# Nanobody variants against a bacterial UPF0235 protein

The target is the bacterial UPF0235 protein ENR50_01780.

Target sequence: MSHSWPREVYTLPALRETALGVLIKVRASPGASRERIAGVHGEALKVAVQAPPEKGKANEAIALAISRSLALRASQVKIHSGESSRDKWFHVEGLSLNEVKERLTGLLQTQP

Starting nanobody, numbered sequentially along the chain: EVQLVESGGGLVQAGGSLRLSCVASGIGASLDITAWYRQPPGNERDWVATIHGERTAYADSVKGRFTVSRDNAKNTLYLQMNSLEPEDTATYYCWDYDENIWGQGTLVTVSS

In silico complex, binder last:
Amino acid sequence: MSHSWPREVYTLPALRETALGVLIKVRASPGASRERIAGVHGEALKVAVQAPPEKGKANEAIALAISRSLALRASQVKIHSGESSRDKWFHVEGLSLNEVKERLTGLLQTQP
Amino acid sequence: EVQLVESGGGLVQAGGSLRLSCVASGIGASLDITAWYRQPPGNERDWVATIHGERTAYADSVKGRFTVSRDNAKNTLYLQMNSLEPEDTATYYCWDYDENIWGQGTLVTVSS
Repeated sequence: MSHSWPREVYTLPALRETALGVLIKVRASPGASRERIAGVHGEALKVAVQAPPEKGKANEAIALAISRSLALRASQVKIHSGESSRDKWFHVEGLSLNEVKERLTGLLQTQP
Repeated sequence: EVQLVESGGGLVQAGGSLRLSCVASGIGASLDITAWYRQPPGNERDWVATIHGERTAYADSVKGRFTVSRDNAKNTLYLQMNSLEPEDTATYYCWDYDENIWGQGTLVTVSS
């Protein structure tokens, strides 16, 4: 059962706790010079990617960008679903729900 | 490659202040998005503060007491810690987003 976070519910992507970590709803945002998180759109974490289009390469770039954003190793982030969809879910291993929220807050609240 | 070195830790009485420094060096040492984390004894590494340009964000537990800043001429990130409490006892690490690297840490001990 999800709980309510007063301010932070409005600035965070959809997150689901799992037995081994956290699922994050993600949307790719193309055309960036660096592969970074780029805010939230709807319920999805926007992840800026340089490139297009080769199927697995985009998803690998997104996973790497998420791992950097959460100060994790690349192996701790994997696509969970939506490999060919604009809206995707990625699984993050090794952090609790609260840890993911806090680390994302630091980056999202310092966005221009 | 890029290296981060923290300094300024030590023993301080509750109510006191310390200023931590994190010097970045090496090829590609570009401080863009950077942060402070801390690891209390026997616990996980907790986010403290993030700086990106002139924008900053703080964990709730340190708001109003800690200030993150940066001196680009010295390639140095600072954490000014005021009104220190025993719960602030931890090893403090700086972190660089783009390289996803940590410093070696500096120990802060706050005695009552």

All structures here are predictions, and every binding outcome is computed from their interfaces rather than measured.

## CDR2, CDR3 and the target's arginines

The first variant combines A57->Q in the binder's CDR2 with D98->Y in CDR3, and predicted affinity falls sharply. In the parent, A57 only grazes target G106, Q109 and T110, while D98 forms salt bridges with target R34 and R36. The variant has no reliable pose. Crowding at 57 or the loss of charge at 98 could be responsible, and the starting design remains the parent.

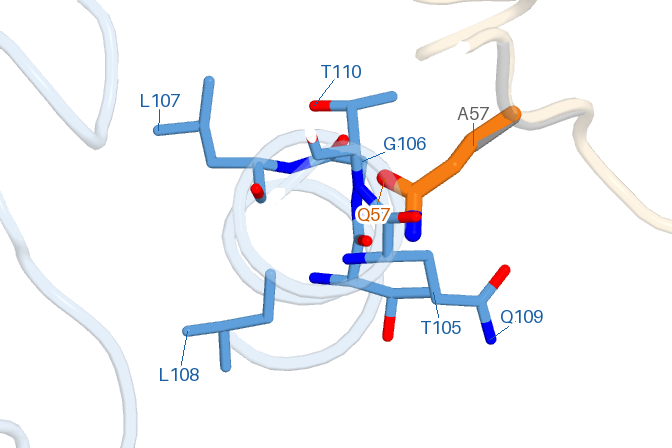
A57->Q overlaid on the parent's pose near target G106, Q109 and T110, with the old side chain gray, the new one orange and target residues blue. In every panel, a dashed line is a polar contact in that particular model; a bond that most other predictions lack is treated as absent in the text.

With T50->N in CDR2, the variant is a far poorer predicted binder. The parent's T50 packs against target G106 and T110, and with asparagine the model cannot place the nanobody with confidence. Glycine leaves the helix backbone exposed, and compact, branched threonine may fit that surface better than an amide does.

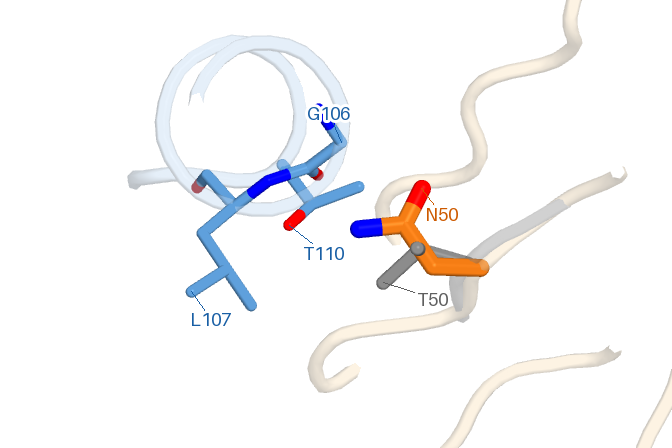
T50->N overlaid on the parent's pose beside target G106, L107 and T110.

Y97->Q and D98->Q, together in CDR3, come out ahead in the prediction. Y97 lay against target R36, R68, S69 and L107, hydrogen bonding to S69 and the I37 backbone, whereas Q97 only brushes R68 and S69. Position 98 trades its salt bridges for a backbone hydrogen bond with target R68.

In CDR1, binder D32 loses target R34 and R36, and I33 leaves R36, while binder H52 gains packing on target T110. The arginine patch thus appears dispensable, although the credit cannot be divided between the substitutions. This variant becomes the parent.

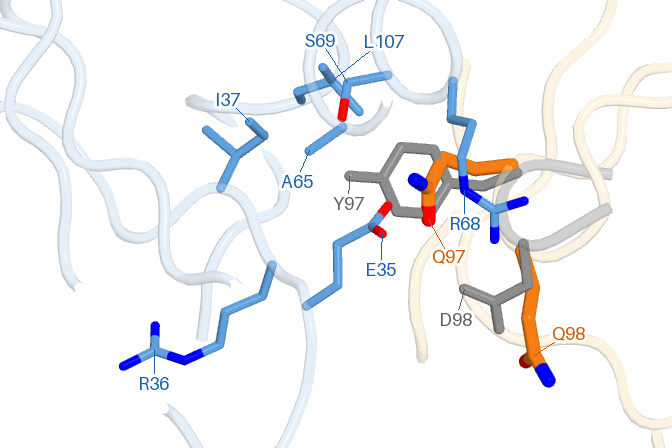
Y97->Q and D98->Q with target R36, I37, R68, S69 and L107.

Next, T56->M and A57->I enlarge neighboring CDR2 residues, and the predicted effect is strongly negative. In the parent, T56 skims target T110 and A57 rests on Q109. No dependable pose emerges for the variant, perhaps because there is little room for bulk beside this helix.

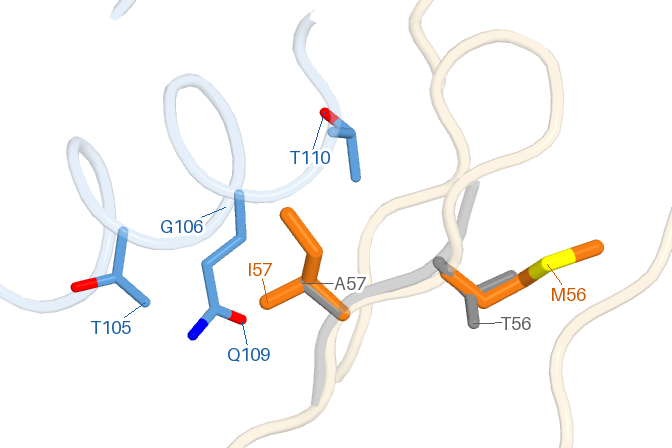
T56->M and A57->I overlaid on the parent's pose near target G106, Q109 and T110.

Q98->D restores the original aspartate, and the variant comes out far behind in the prediction. The parent's Q98 has a backbone hydrogen bond with target R68, but with D98 the docking becomes uncertain. Aspartate was compatible with the starting pose, so its cost probably depends on context. With Q97 alongside, the longer, neutral glutamine is favored, and it stays.

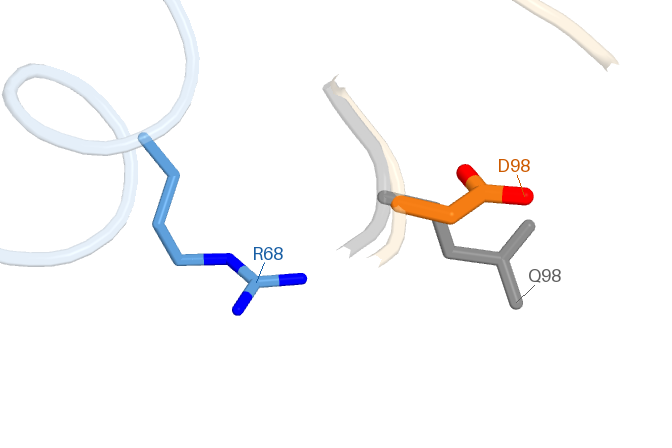
Q98->D overlaid on the parent's pose beside target R68.

For N100->G in CDR3, predicted affinity falls steeply. N100 packs against target R68 and hydrogen bonds to the L72 backbone, whereas glycine keeps only a faint touch on R68. New packing of binder Y37 on target A71 does not compensate. Removing the side chain plausibly costs an anchor at the end of this target helix and may also loosen the loop.

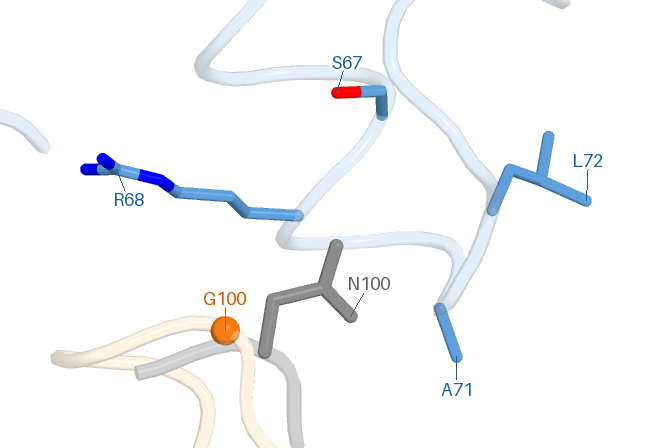
N100->G with target S67, R68, A71 and L72.

Pairing H52->Y in CDR2 with Q97->Y in CDR3 gives a much poorer predicted binder. The parent's H52 packs on target T110 and hydrogen bonds to its backbone, while Q97 lightly meets R68 and S69. The variant cannot be placed reliably. Tyrosine may be too long to reproduce the histidine's bond, but this pair does not show which substitution is at fault.

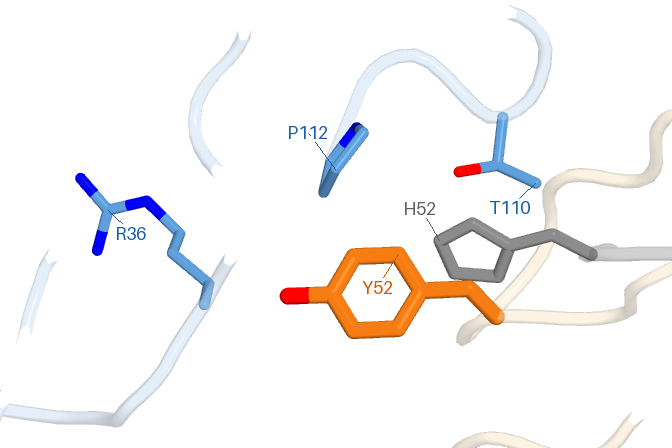
H52->Y with target R36, T110 and P112.

## The target's C-terminal end

When T50->R and R55->Y are made together in CDR2, the predicted effect is large and negative. In the parent, T50 sits on target G106 and T110, and R55 lies along T110, Q111 and P112, hydrogen bonding to the Q111 backbone. The model finds no convincing pose for the variant. Arginine may overfill position 50, and a rigid ring at 55 may follow the target's tail poorly.

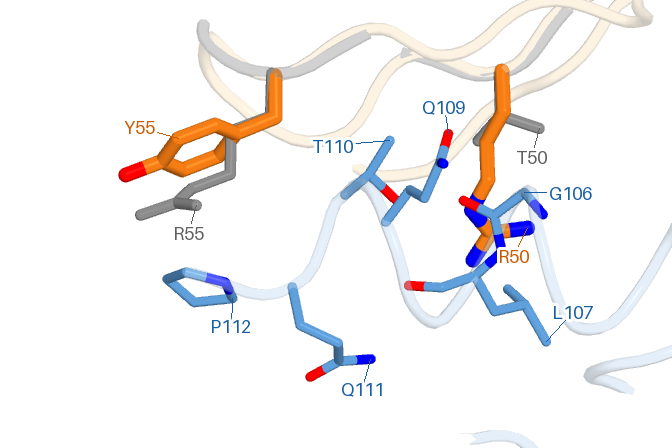
T50->R and R55->Y overlaid on the parent's pose near target G106, T110, Q111 and P112.

T56->G comes out well behind the parent in the prediction. Threonine and glycine both make only marginal contact with target T110, so the local contacts do not explain the drop. Farther away, binder Q98 loses its backbone hydrogen bond with target R68. One possibility is that threonine helps hold CDR2 in shape, and with it the seating of the whole nanobody.

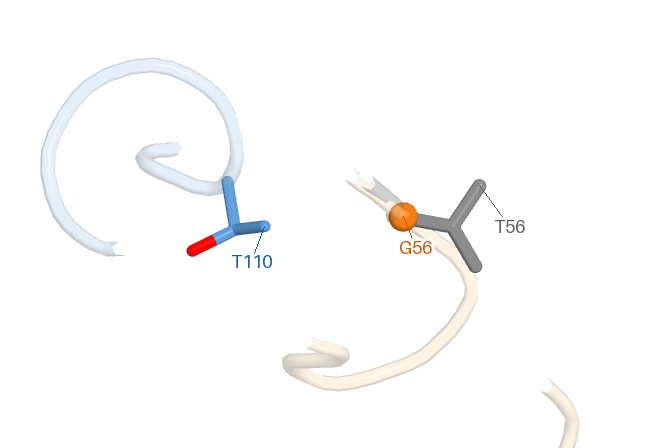
T56->G beside target T110.

## The central face around target S69, A71 and L107

With I33->Y in CDR1 and W95->F in CDR3, predicted affinity rises. I33 packed on target L107, whereas Y33 only brushes L107 and T110. W95 covered target S69 and A71, and the smaller F95 keeps A71.

Elsewhere, binder Y37 gains packing on target A71, binder W47 a backbone hydrogen bond with target E99, and binder Q97 a hydrogen bond to the target R68 backbone. Binder T50 loses target G106, and binder N100 loses its bond to target L72. The benefit may come from the framework settling more closely, since neither new ring adds much contact itself. Both substitutions are carried forward, with their separate effects unknown.

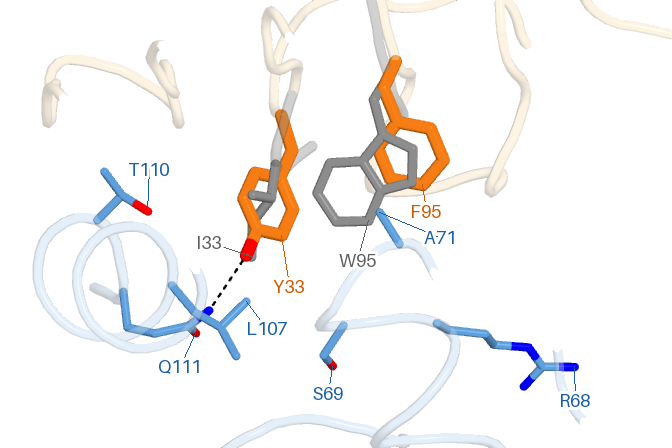
I33->Y and W95->F with target S69, A71, L107 and T110.

On this new parent, Q97->Y alone gives a better predicted binder. Q97 hydrogen bonded to the backbone of target R68 and S69, and the tyrosine instead packs against S69. Binder E44 gains a hydrogen bond to target S96, while binder N100 loses one to the target R68 backbone.

An aromatic ring seems to suit this site in its present surroundings. The result also casts suspicion on H52->Y in the earlier pair, though the parent then was different. Y97 is carried forward.

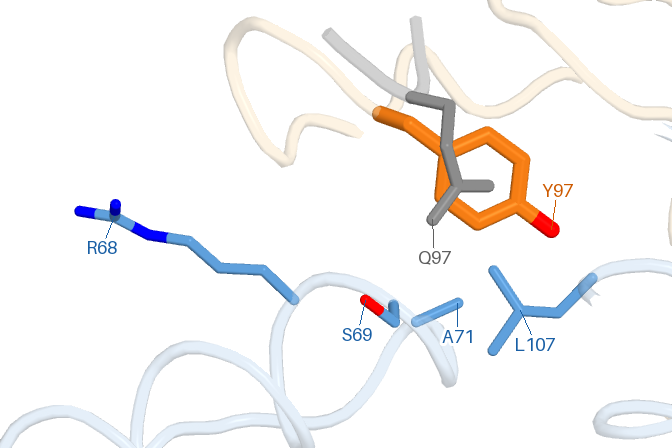
Q97->Y with target R68, S69, A71 and L107.

The combination of H52->N and F95->L has a strongly negative predicted effect. H52 packed on target T110 and P112 and hydrogen bonded to the T110 backbone, but N52 retains only the T110 packing. L95 still rests on target A71, as F95 did. In the framework, Y37 loses target R103, and E44 and W47 lose their bonds to target S96 and E99. The smaller side chains may leave the interface underfilled at either site.

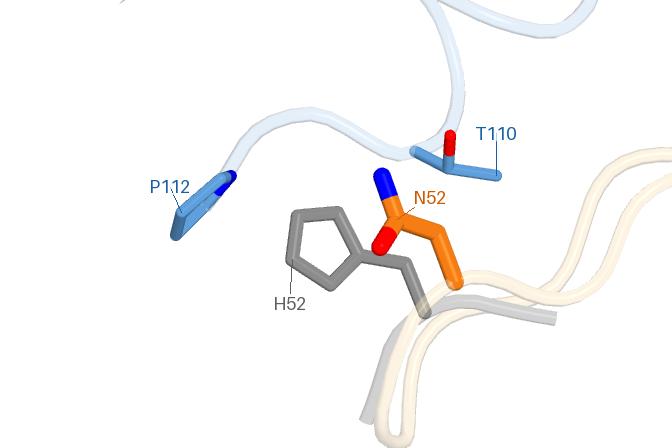
H52->N beside target T110 and P112.

T50->V swaps a hydroxyl for a methyl group, and predicted affinity falls a long way. The residue's packing shifts from target T110 to G106, and binder E44 loses its bond to target S96. Since asparagine also fared badly, the site may need threonine's shape and polarity together, although no hydrogen bond from T50 to the target is evident.

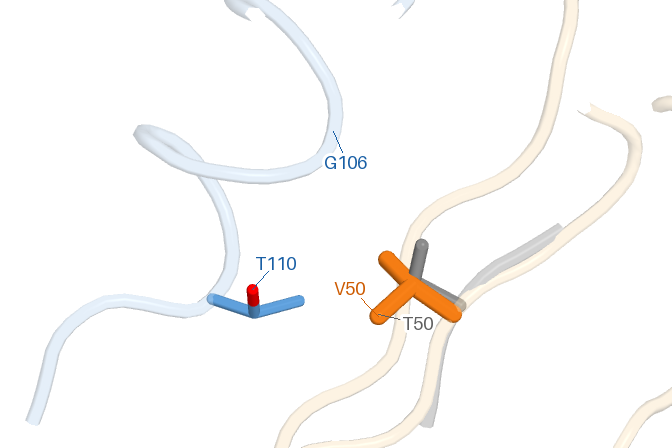
T50->V with target G106 and T110.

The CDR3 variant carrying F95->Y and N100->R comes out behind in the prediction. Y95 keeps target A71 and adds a hydrogen bond to the R68 backbone. R100 keeps the R68 packing, reaches target A74, and hydrogen bonds to S67 and the L72 backbone. Binder A57 also gains packing on target G106.

However, binder E44 and W47 lose their bonds to target S96 and E99. The richer CDR3 contacts may come at the expense of the framework's fit, and the parent is kept.

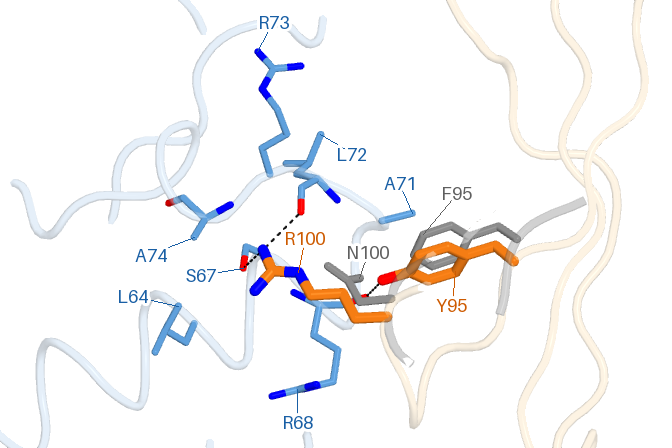
F95->Y and N100->R with target S67, R68, A71, L72 and A74.

## The CDR loops and the framework edge

R55->Y with A59->L, both in CDR2, makes a far poorer predicted binder. The parent's R55 runs along target T110 to P112 and bonds to the Q111 backbone, while A59 scarcely reaches target E102. The variant has no trustworthy pose. This echoes the earlier pair containing Y55, although that substitution is never tested alone.

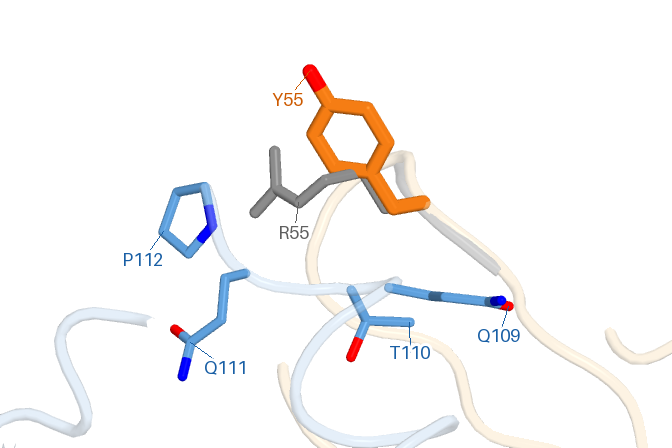
R55->Y overlaid on the parent's pose beside target T110, Q111 and P112.

After F95->P, predicted affinity falls drastically. The parent's ring packs on target A71, and with proline the complex is no longer modelled with confidence. Proline removes the aromatic surface and a backbone hydrogen bond donor, so it may also distort the strand leading into CDR3.

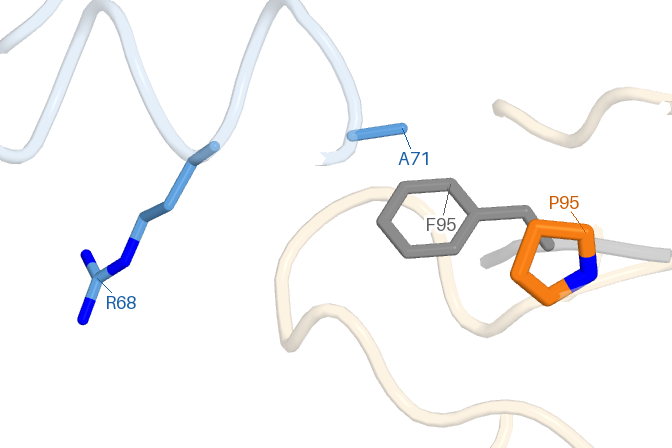
F95->P overlaid on the parent's pose near target R68 and A71.

R55->S and T56->I together come out far behind in the prediction. S55 still packs on target T110 but loses arginine's contacts with Q111 and P112, including the hydrogen bond. I56 only grazes T110, as threonine did. The bonds from binder E44 and W47 to target S96 and E99 also disappear. Serine's short reach is a plausible cause, though I56 may contribute.

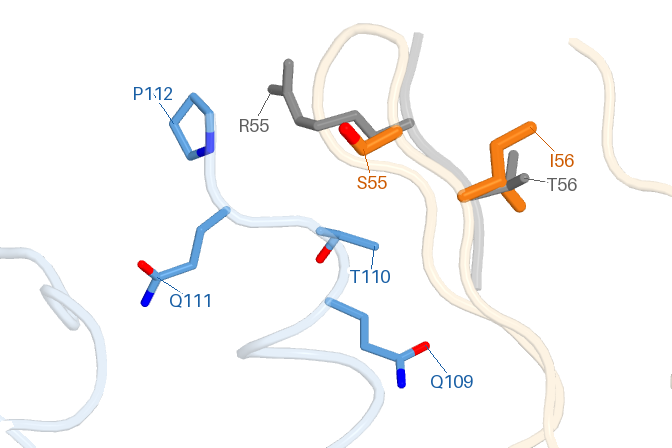
R55->S and T56->I with target T110, Q111 and P112.

For T56->Y with N100->Y, the predicted effect is heavily negative. Neither ring finds a new partner: position 56 still skims target T110, and position 100 still packs on R68. Binder E44 and W47 again lose their bonds to target S96 and E99. Binder D60 moves away from the like charge of target E102, but any relief is evidently too small. The added bulk may unseat the framework.

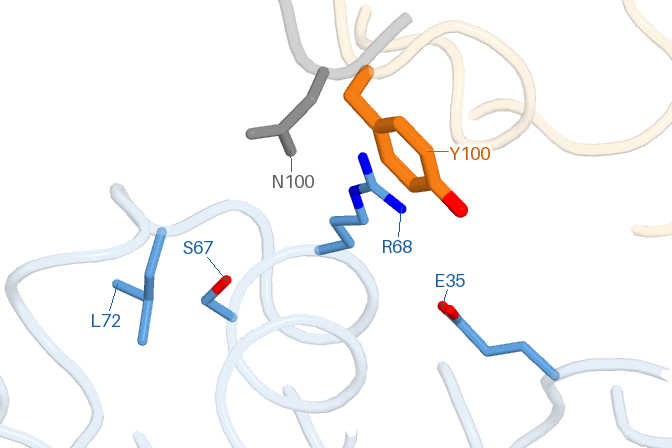
N100->Y with target S67, R68 and L72.

Y33->R in CDR1 yields a much poorer predicted binder. Tyrosine lightly touched target L107 and T110, and arginine is just as loosely engaged with S69 and L107. The framework changes match those of the previous variant. The local contacts explain little, though a charged group may sit less comfortably near the leucine than isoleucine or tyrosine does.

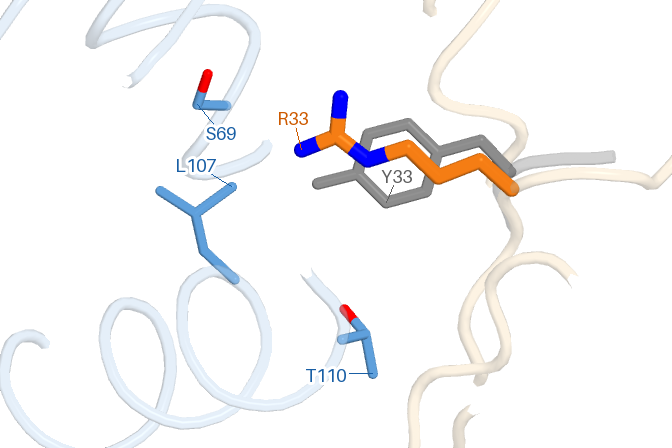
Y33->R with target S69, L107 and T110.

## What this target wants from a binder

The best design carries I33->Y, W95->F and D98->Q, with position 97 back at its original tyrosine. It is a far better predicted binder than the starting nanobody, and its interface is modelled with confidence.

Final sequence: EVQLVESGGGLVQAGGSLRLSCVASGIGASLDYTAWYRQPPGNERDWVATIHGERTAYADSVKGRFTVSRDNAKNTLYLQMNSLEPEDTATYYCFDYQENIWGQGTLVTVSS

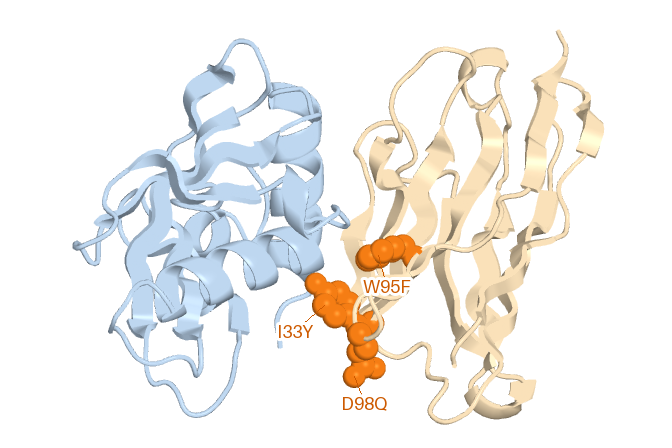
The final complex, with the target pale blue, the binder pale orange and the side chains that differ from the start shown as orange spheres.

At the target's C-terminal end, T110 to P112, the predictions favor a small, branched, polar threonine at binder position 50. They also favor histidine at 52 and a long arginine at 55, which combine packing with hydrogen bonds to the target backbone. Nearby, the preferred designs retain T56 and a small A57 against target Q109.

Around target R68 to A71, the predictions favor aromatic packing, with binder F95, Y37 and W102 on A71 and binder Y97 on S69. Neutral amides suit binder positions 98 and 100, and an uncharged side chain suits 33. Salt bridges to target R34 and R36 appear unnecessary.

The framework carries much of the remaining interface. Binder Y37, R45 and W47 meet the target helix from E99 to G106, and binder E44 bonds to target S96. These positions are untested, but loss of the E44 and W47 hydrogen bonds repeatedly accompanies poorer predictions, even when CDR3 gains contacts.

The predictions argue against replacing binder T50, or placing glycine at 56 or 100, proline at 95, arginine at 33, or aspartate at 98 beside Q97. Extra bulk in CDR2 and shorter side chains at 52 or 55 also look unfavorable, although that evidence comes from paired substitutions.